Interviewer: Which surface does this antibody Fv cover on its target, the ATP synthase epsilon chain of Clostridium kluyveri?

Designer: It covers several strands and their neighbouring loops, where hydrophobic side chains mix with acidic ones and exposed backbone. Structures and outcomes alike are computed, so binding here is a prediction, never a measurement.

Interviewer: The target sequence is: MAEVLKLTILTPDREFYKGEVLEVITDSIQGNITILPGHMPLITTLKSTDTRIVEKSGKELKAFTSNGILEIKNNELKILCDVCEWPGEIDLKRAEEAKKRAEQRLAHKDGIDVKRAQLALNRALARINLLK

The starting design, our first template, is: VH: DVQLQESGPSLVKPSQTLSLTCSVTGDVSKVSDWSWIRKFPGNRLEYMGYVDILGGAYYNPSLKSRISITRDTSKNQYYLDLNSVTTEDTATYYCANYPLYYWGQGTLVTVSA VL: DIVLTQSPATLSVTPGNSVSLSCRASQSISLNLHWYQQKSHESPRLLIKYVSLLESGIPSRFRGRGRGTRFRLSINSVETEDFGMYFCQQSASMPLTFGGGTKLEIK

Numbering runs sequentially along each chain. Binder residues carry VH or VL, and unmarked residues are the target's. What happens with VH I53Y+Y58M?

Designer: Both sit in CDR-H2, where VH I53 rests against Q30, I33, L42 and T44, and VH Y58 against M40. The candidate ranks far worse and has no reliable pose. Tyrosine may be too bulky at VH 53, or M40 may miss the ring at VH 58, but the pair cannot separate these explanations.

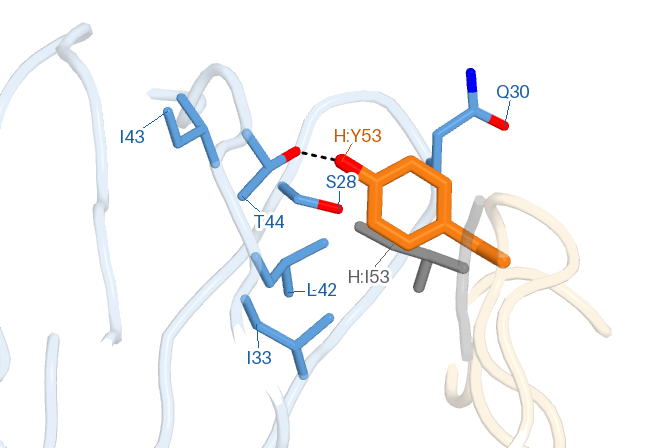
VH I53Y near the target's Q30, I33, L42 and T44, with the old side chain gray, the new one orange and target residues blue. These views use one predicted model apiece and draw its polar contacts as dashes; the description keeps to bonds found in a majority of the models.

Interviewer: What about VH S32G + VL L31M?

Designer: VH S32, in CDR-H1, touches G31 and hydrogen-bonds to the backbone of N32, while VL L31, in CDR-L1, lies against S57. This candidate is predicted to bind more tightly and becomes the template. Both new residues only graze the target, and VH S29 loses its backbone bond to N32. However, VH D33 gains a hydrogen bond to H39, and VH Y98 reaches T34. Glycine's flexibility may let its neighbours settle, though either edit could be responsible.

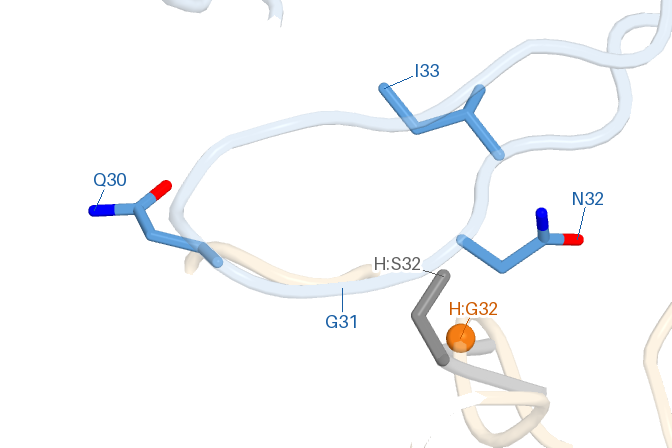
VH S32G beside the target's G31, N32 and I33.

Interviewer: And VH I53V on that template?

Designer: The isoleucine now contacts Q30, I33 and T44. With valine the design ranks better, so the edit is carried forward. Valine keeps Q30 and I33, VH G32 forms a backbone hydrogen bond with N32, and VL A92 meets E3. Removing one carbon probably preserves the hydrophobic fit while letting CDR-H1 approach the strand.

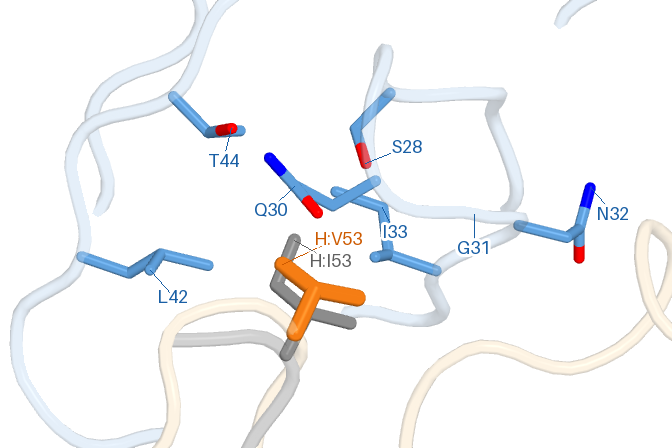
VH I53V among the target's Q30, N32, I33 and T44.

Interviewer: How does VL S30K fare?

Designer: This CDR-L1 serine only brushes E3 and K56. The edit is expected to reduce affinity. The lysine lies against A2 but brings its positive charge near K56, and both VL N32 and VL A92 lose their contacts with E3. Repulsion between the lysines is a plausible cause.

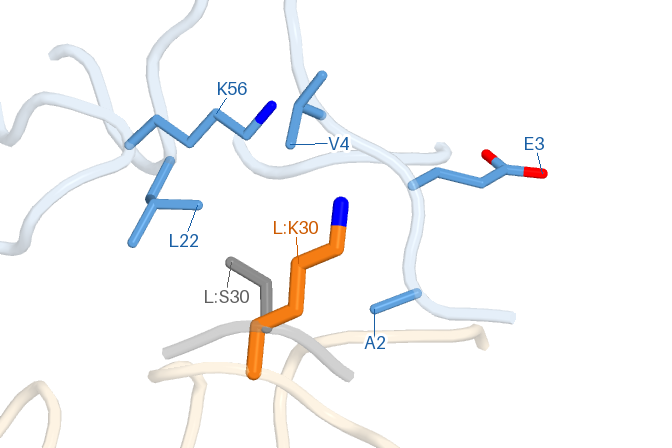
VL S30K near the target's A2, E3 and K56.

Interviewer: What does VH Y50V do?

Designer: VH Y50, in CDR-H2, covers H39 and M40 and hydrogen-bonds to the M40 backbone. The candidate is less likely to bind, by the model. Valine scarcely reaches M40, and it presumably cannot replace either the ring's broad surface or its hydroxyl.

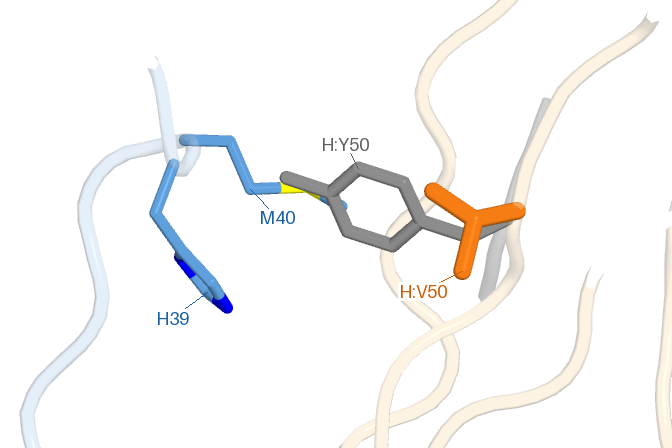
VH Y50V opposite the target's H39 and M40.

Interviewer: And VL M94N?

Designer: This CDR-L3 methionine lies over G38. Asparagine ranks worse, although it hydrogen-bonds to the G38 backbone, and VL A92 loses touch with E3. An amide must shed water to make such a bond, so it may not repay the lost nonpolar contact.

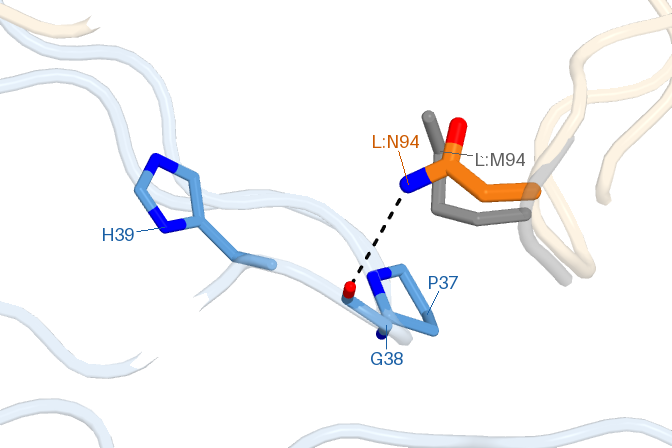
VL M94N beside the target's P37, G38 and H39.

Interviewer: What comes of VH P99S + VL A92Y?

Designer: VH P99, in CDR-H3, sits against T34, and VL A92, in CDR-L3, against E3. Together the edits are predicted to bind much more weakly. Serine still touches T34, and tyrosine hydrogen-bonds to the backbone of M1, A2 and E3. Yet VL N32 loses its bond to E3, and VL M94 leaves G38. The tyrosine may displace its neighbours, or CDR-H3 may loosen without proline.

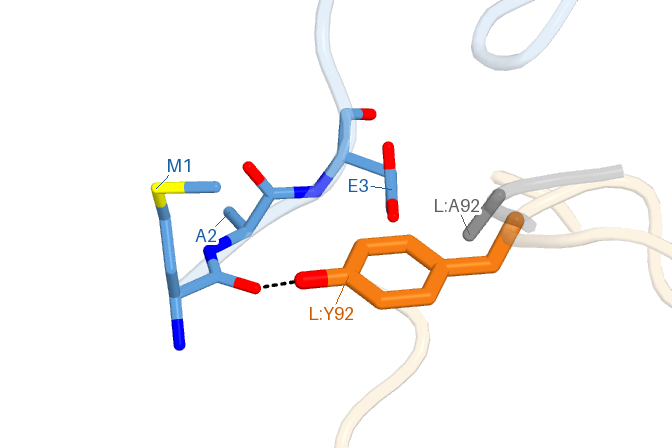
VL A92Y along the target's M1, A2 and E3.

Interviewer: How about VH D33Q + VL L53K?

Designer: In the template, VH D33 hydrogen-bonds to the T34 backbone, and VL L53, in CDR-L2, touches E60. The pair is expected to enhance affinity and becomes the new template. Glutamine keeps the T34 bond while also lying against I33 and hydrogen-bonding to H39. Lysine stays against E60, where its charge should be welcome, though no salt bridge appears. Either edit, or both, could explain the gain.

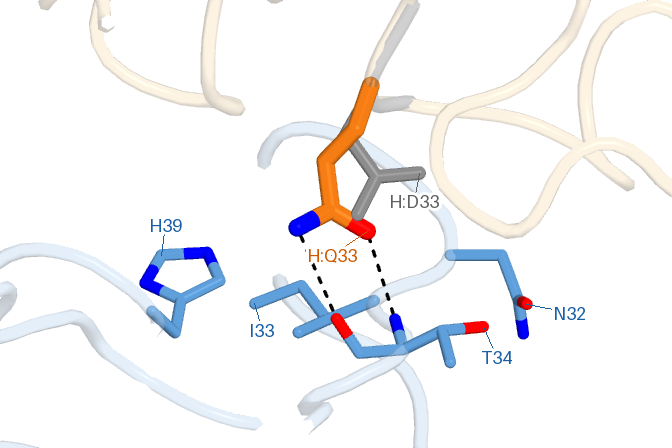
VH D33Q with the target's I33, T34 and H39.

Interviewer: What happens with VH Y101F?

Designer: This CDR-H3 tyrosine lies against E23 and hydrogen-bonds to it. The candidate ranks far worse, and the model finds no dependable pose. Only the hydroxyl is removed, which suggests that the E23 carboxylate needs a hydrogen-bond donor here.

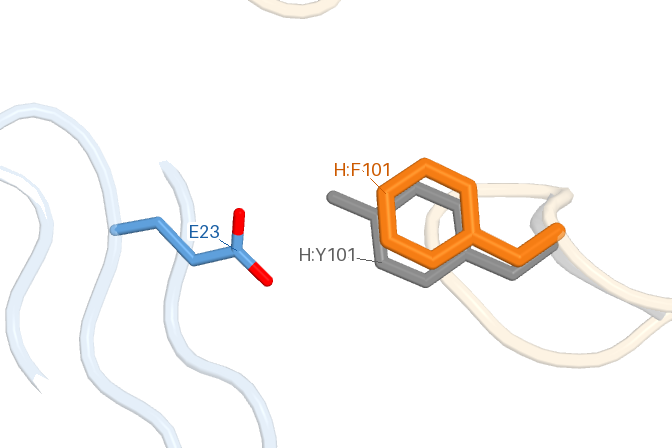
VH Y101F near the target's E23, with the variant laid onto the template's pose.

Interviewer: And VH V31P + VL S30Q?

Designer: VH V31, in CDR-H1, skims N32, while VL S30 now skims L22 and K56. The ranking is about the same, so the template stays. Both replacements remain at the fringe, and a new backbone bond from VH K30 to N32 brings no net gain. Neutral glutamine seems tolerated near K56, consistent with charge being the difficulty for lysine.

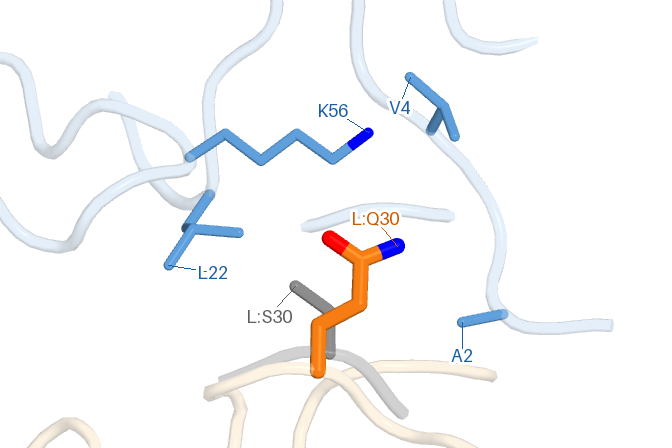
VL S30Q near the target's A2, V4 and K56.

Interviewer: What about VH V53Y+L54F?

Designer: VH V53 now contacts I33 and L42, and its neighbour VH L54 contacts Q30 and L42. This candidate is predicted to bind more weakly. Phenylalanine keeps leucine's partners and adds T44, but tyrosine trades its hydrophobic partners for Q30, to which it hydrogen-bonds. VH Y50 also comes off H39. The rings may crowd this patch, though neither edit is isolated.

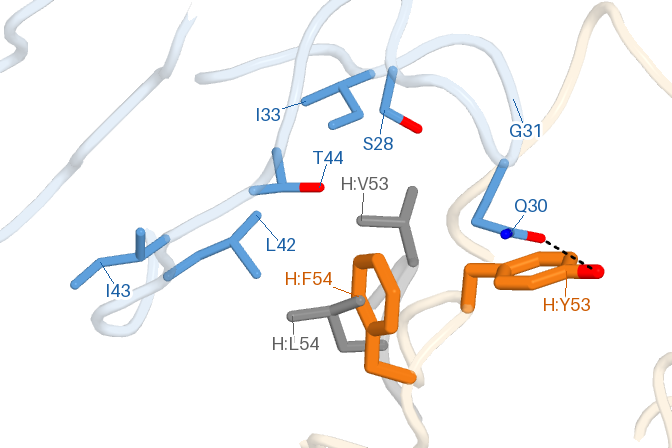
VH V53Y+L54F around the target's Q30, I33, L42 and T44.

Interviewer: How does VH D52V+P99S do?

Designer: VH D52, in CDR-H2, rests on M40, and VH P99 on T34. By the model, the candidate is far less likely to bind, and it has no trustworthy pose. Aspartate and proline can both shape loops, so a structural cost is possible at either position.

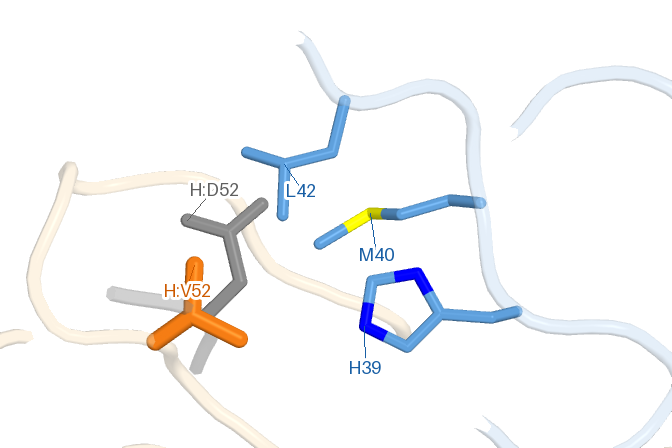
VH D52V near the target's H39, M40 and L42, with the variant laid onto the template's pose.

Interviewer: And VH L54T + VL M94Y?

Designer: VH L54 spans Q30 and L42, while VL M94 covers G38. The pair ranks worse. Threonine retains only L42, and tyrosine makes just glancing contact with P37 and G38. Both sites lose packing, so either could account for the decline.

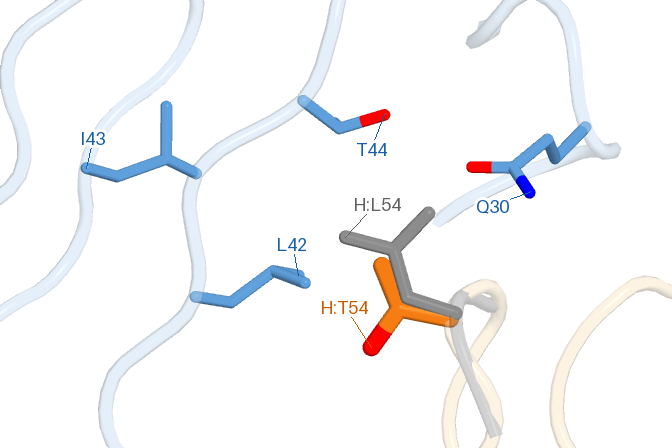
VH L54T beside the target's Q30 and L42.

Interviewer: What does VH Y98N do?

Designer: This CDR-H3 tyrosine lies across T34, L36 and H39. The edit is expected to reduce affinity sharply. Asparagine is left with a backbone hydrogen bond to T34, while VH Y50 loses H39, VH D52 loses M40 and VH V53 loses L42. The ring appears to support the seating of CDR-H2 as well as making its own contacts.

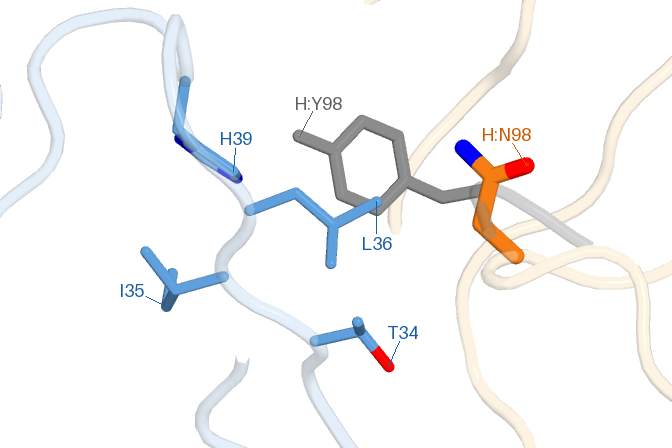
VH Y98N against the target's T34, L36 and H39.

Interviewer: What about VH Y101R + VL I29W?

Designer: VH Y101 hydrogen-bonds to E23, and VL I29, in CDR-L1, grazes A2. Predicted binding is essentially unchanged, and the template stays. Arginine forms a salt bridge with E23, tryptophan remains marginal, and VL M31 settles against L22 and S57. Arginine can donate hydrogen bonds where phenylalanine cannot, which may explain the tolerance, although the second edit could mask a cost.

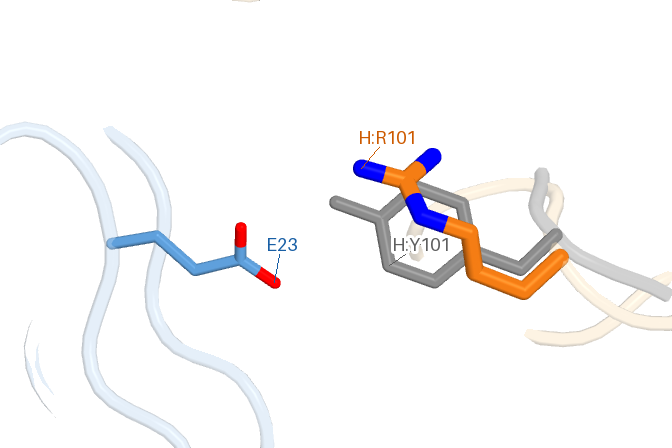
VH Y101R facing the target's E23.

Interviewer: And VH P99A + VL S91G?

Designer: VH P99 contacts T34, while VL S91, in CDR-L3, lightly touches L36 and P37. The candidate ranks far worse. The pose shifts, alanine has no lasting target contact, glycine merely brushes G38, H39 and M40, and VH Y50 loses H39. Both loops may become too flexible. Every candidate lacking this proline fares much worse, but each carries a second edit.

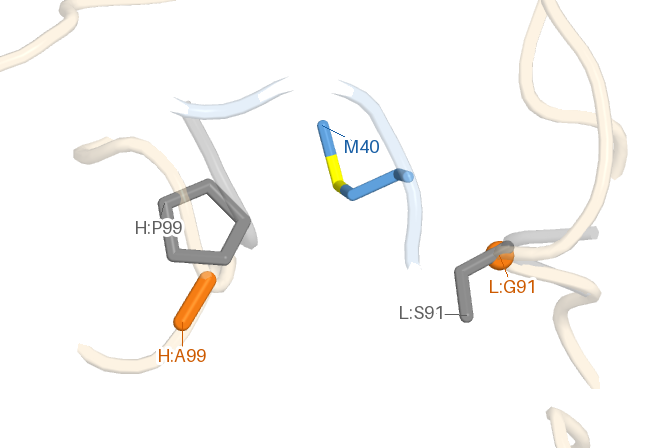
VL S91G + VH P99A with the target's M40, the template laid onto the new pose.

Interviewer: How does VH Q33E+V53I fare?

Designer: VH Q33 lies against I33 and hydrogen-bonds to H39 and the T34 backbone, while VH V53 touches I33 and L42. The pair is predicted to bind far more weakly, with no credible pose. Glutamate adds charge and removes the amide's donor group, and isoleucine reverses an earlier gain. Both could contribute.

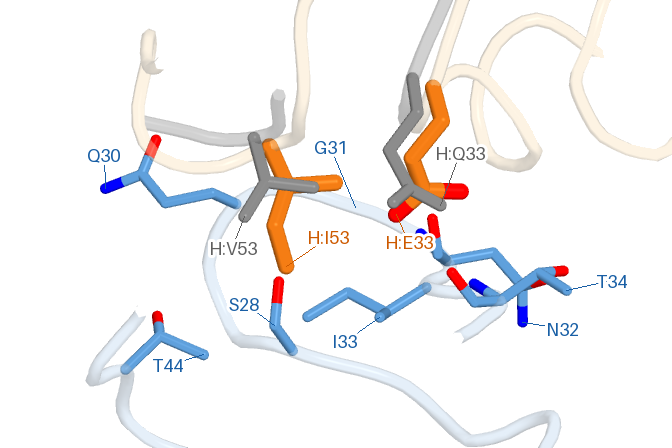
VH Q33E+V53I near the target's Q30, I33 and T34, with the variant laid onto the template's pose.

Interviewer: Which design comes out best overall?

Designer: The template carrying VH S32G+D33Q+I53V and VL L31M+L53K ranks far better than the start, and its predicted interface is confident.

Its sequence is: VH: DVQLQESGPSLVKPSQTLSLTCSVTGDVSKVGQWSWIRKFPGNRLEYMGYVDVLGGAYYNPSLKSRISITRDTSKNQYYLDLNSVTTEDTATYYCANYPLYYWGQGTLVTVSA VL: DIVLTQSPATLSVTPGNSVSLSCRASQSISMNLHWYQQKSHESPRLLIKYVSKLESGIPSRFRGRGRGTRFRLSINSVETEDFGMYFCQQSASMPLTFGGGTKLEIK

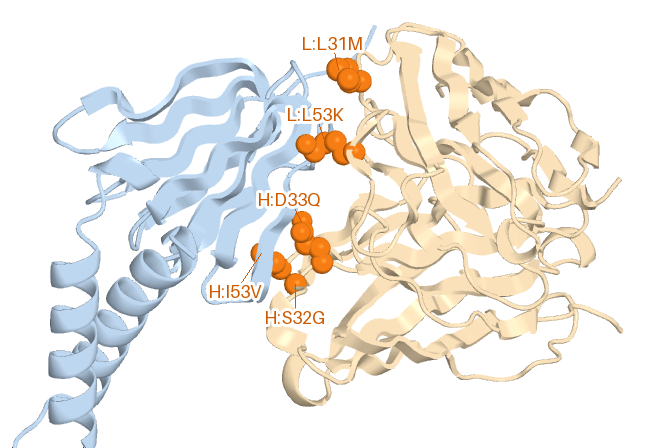
The whole final complex, with the target pale blue, the binder pale orange and side chains that differ from the start as orange spheres.

Interviewer: So what does this target want from a binder?

Designer: The predictions favor tyrosine at VH Y98, across T34, L36 and H39, and at VH Y50, against H39 and M40. E23 calls for a donor at VH 101, either tyrosine or apparently arginine, and it also hydrogen-bonds to VL Y50. The I33 and L42 patch suits compact valine at VH 53, while G38 prefers VL M94 to asparagine.

Paired edits give less certain support to flexible VH G32 beside N32, the amide of VH Q33 at T34 and H39, and VL K53 near E60. They also argue for keeping VH L54 and VH P99.

The predictions disfavor shrinking the central tyrosines, adding bulk at VH 53, placing positive charge beside K56, or leaving E23 without its VH donor. A new hydrogen bond is no assurance of better predicted binding when it costs existing packing.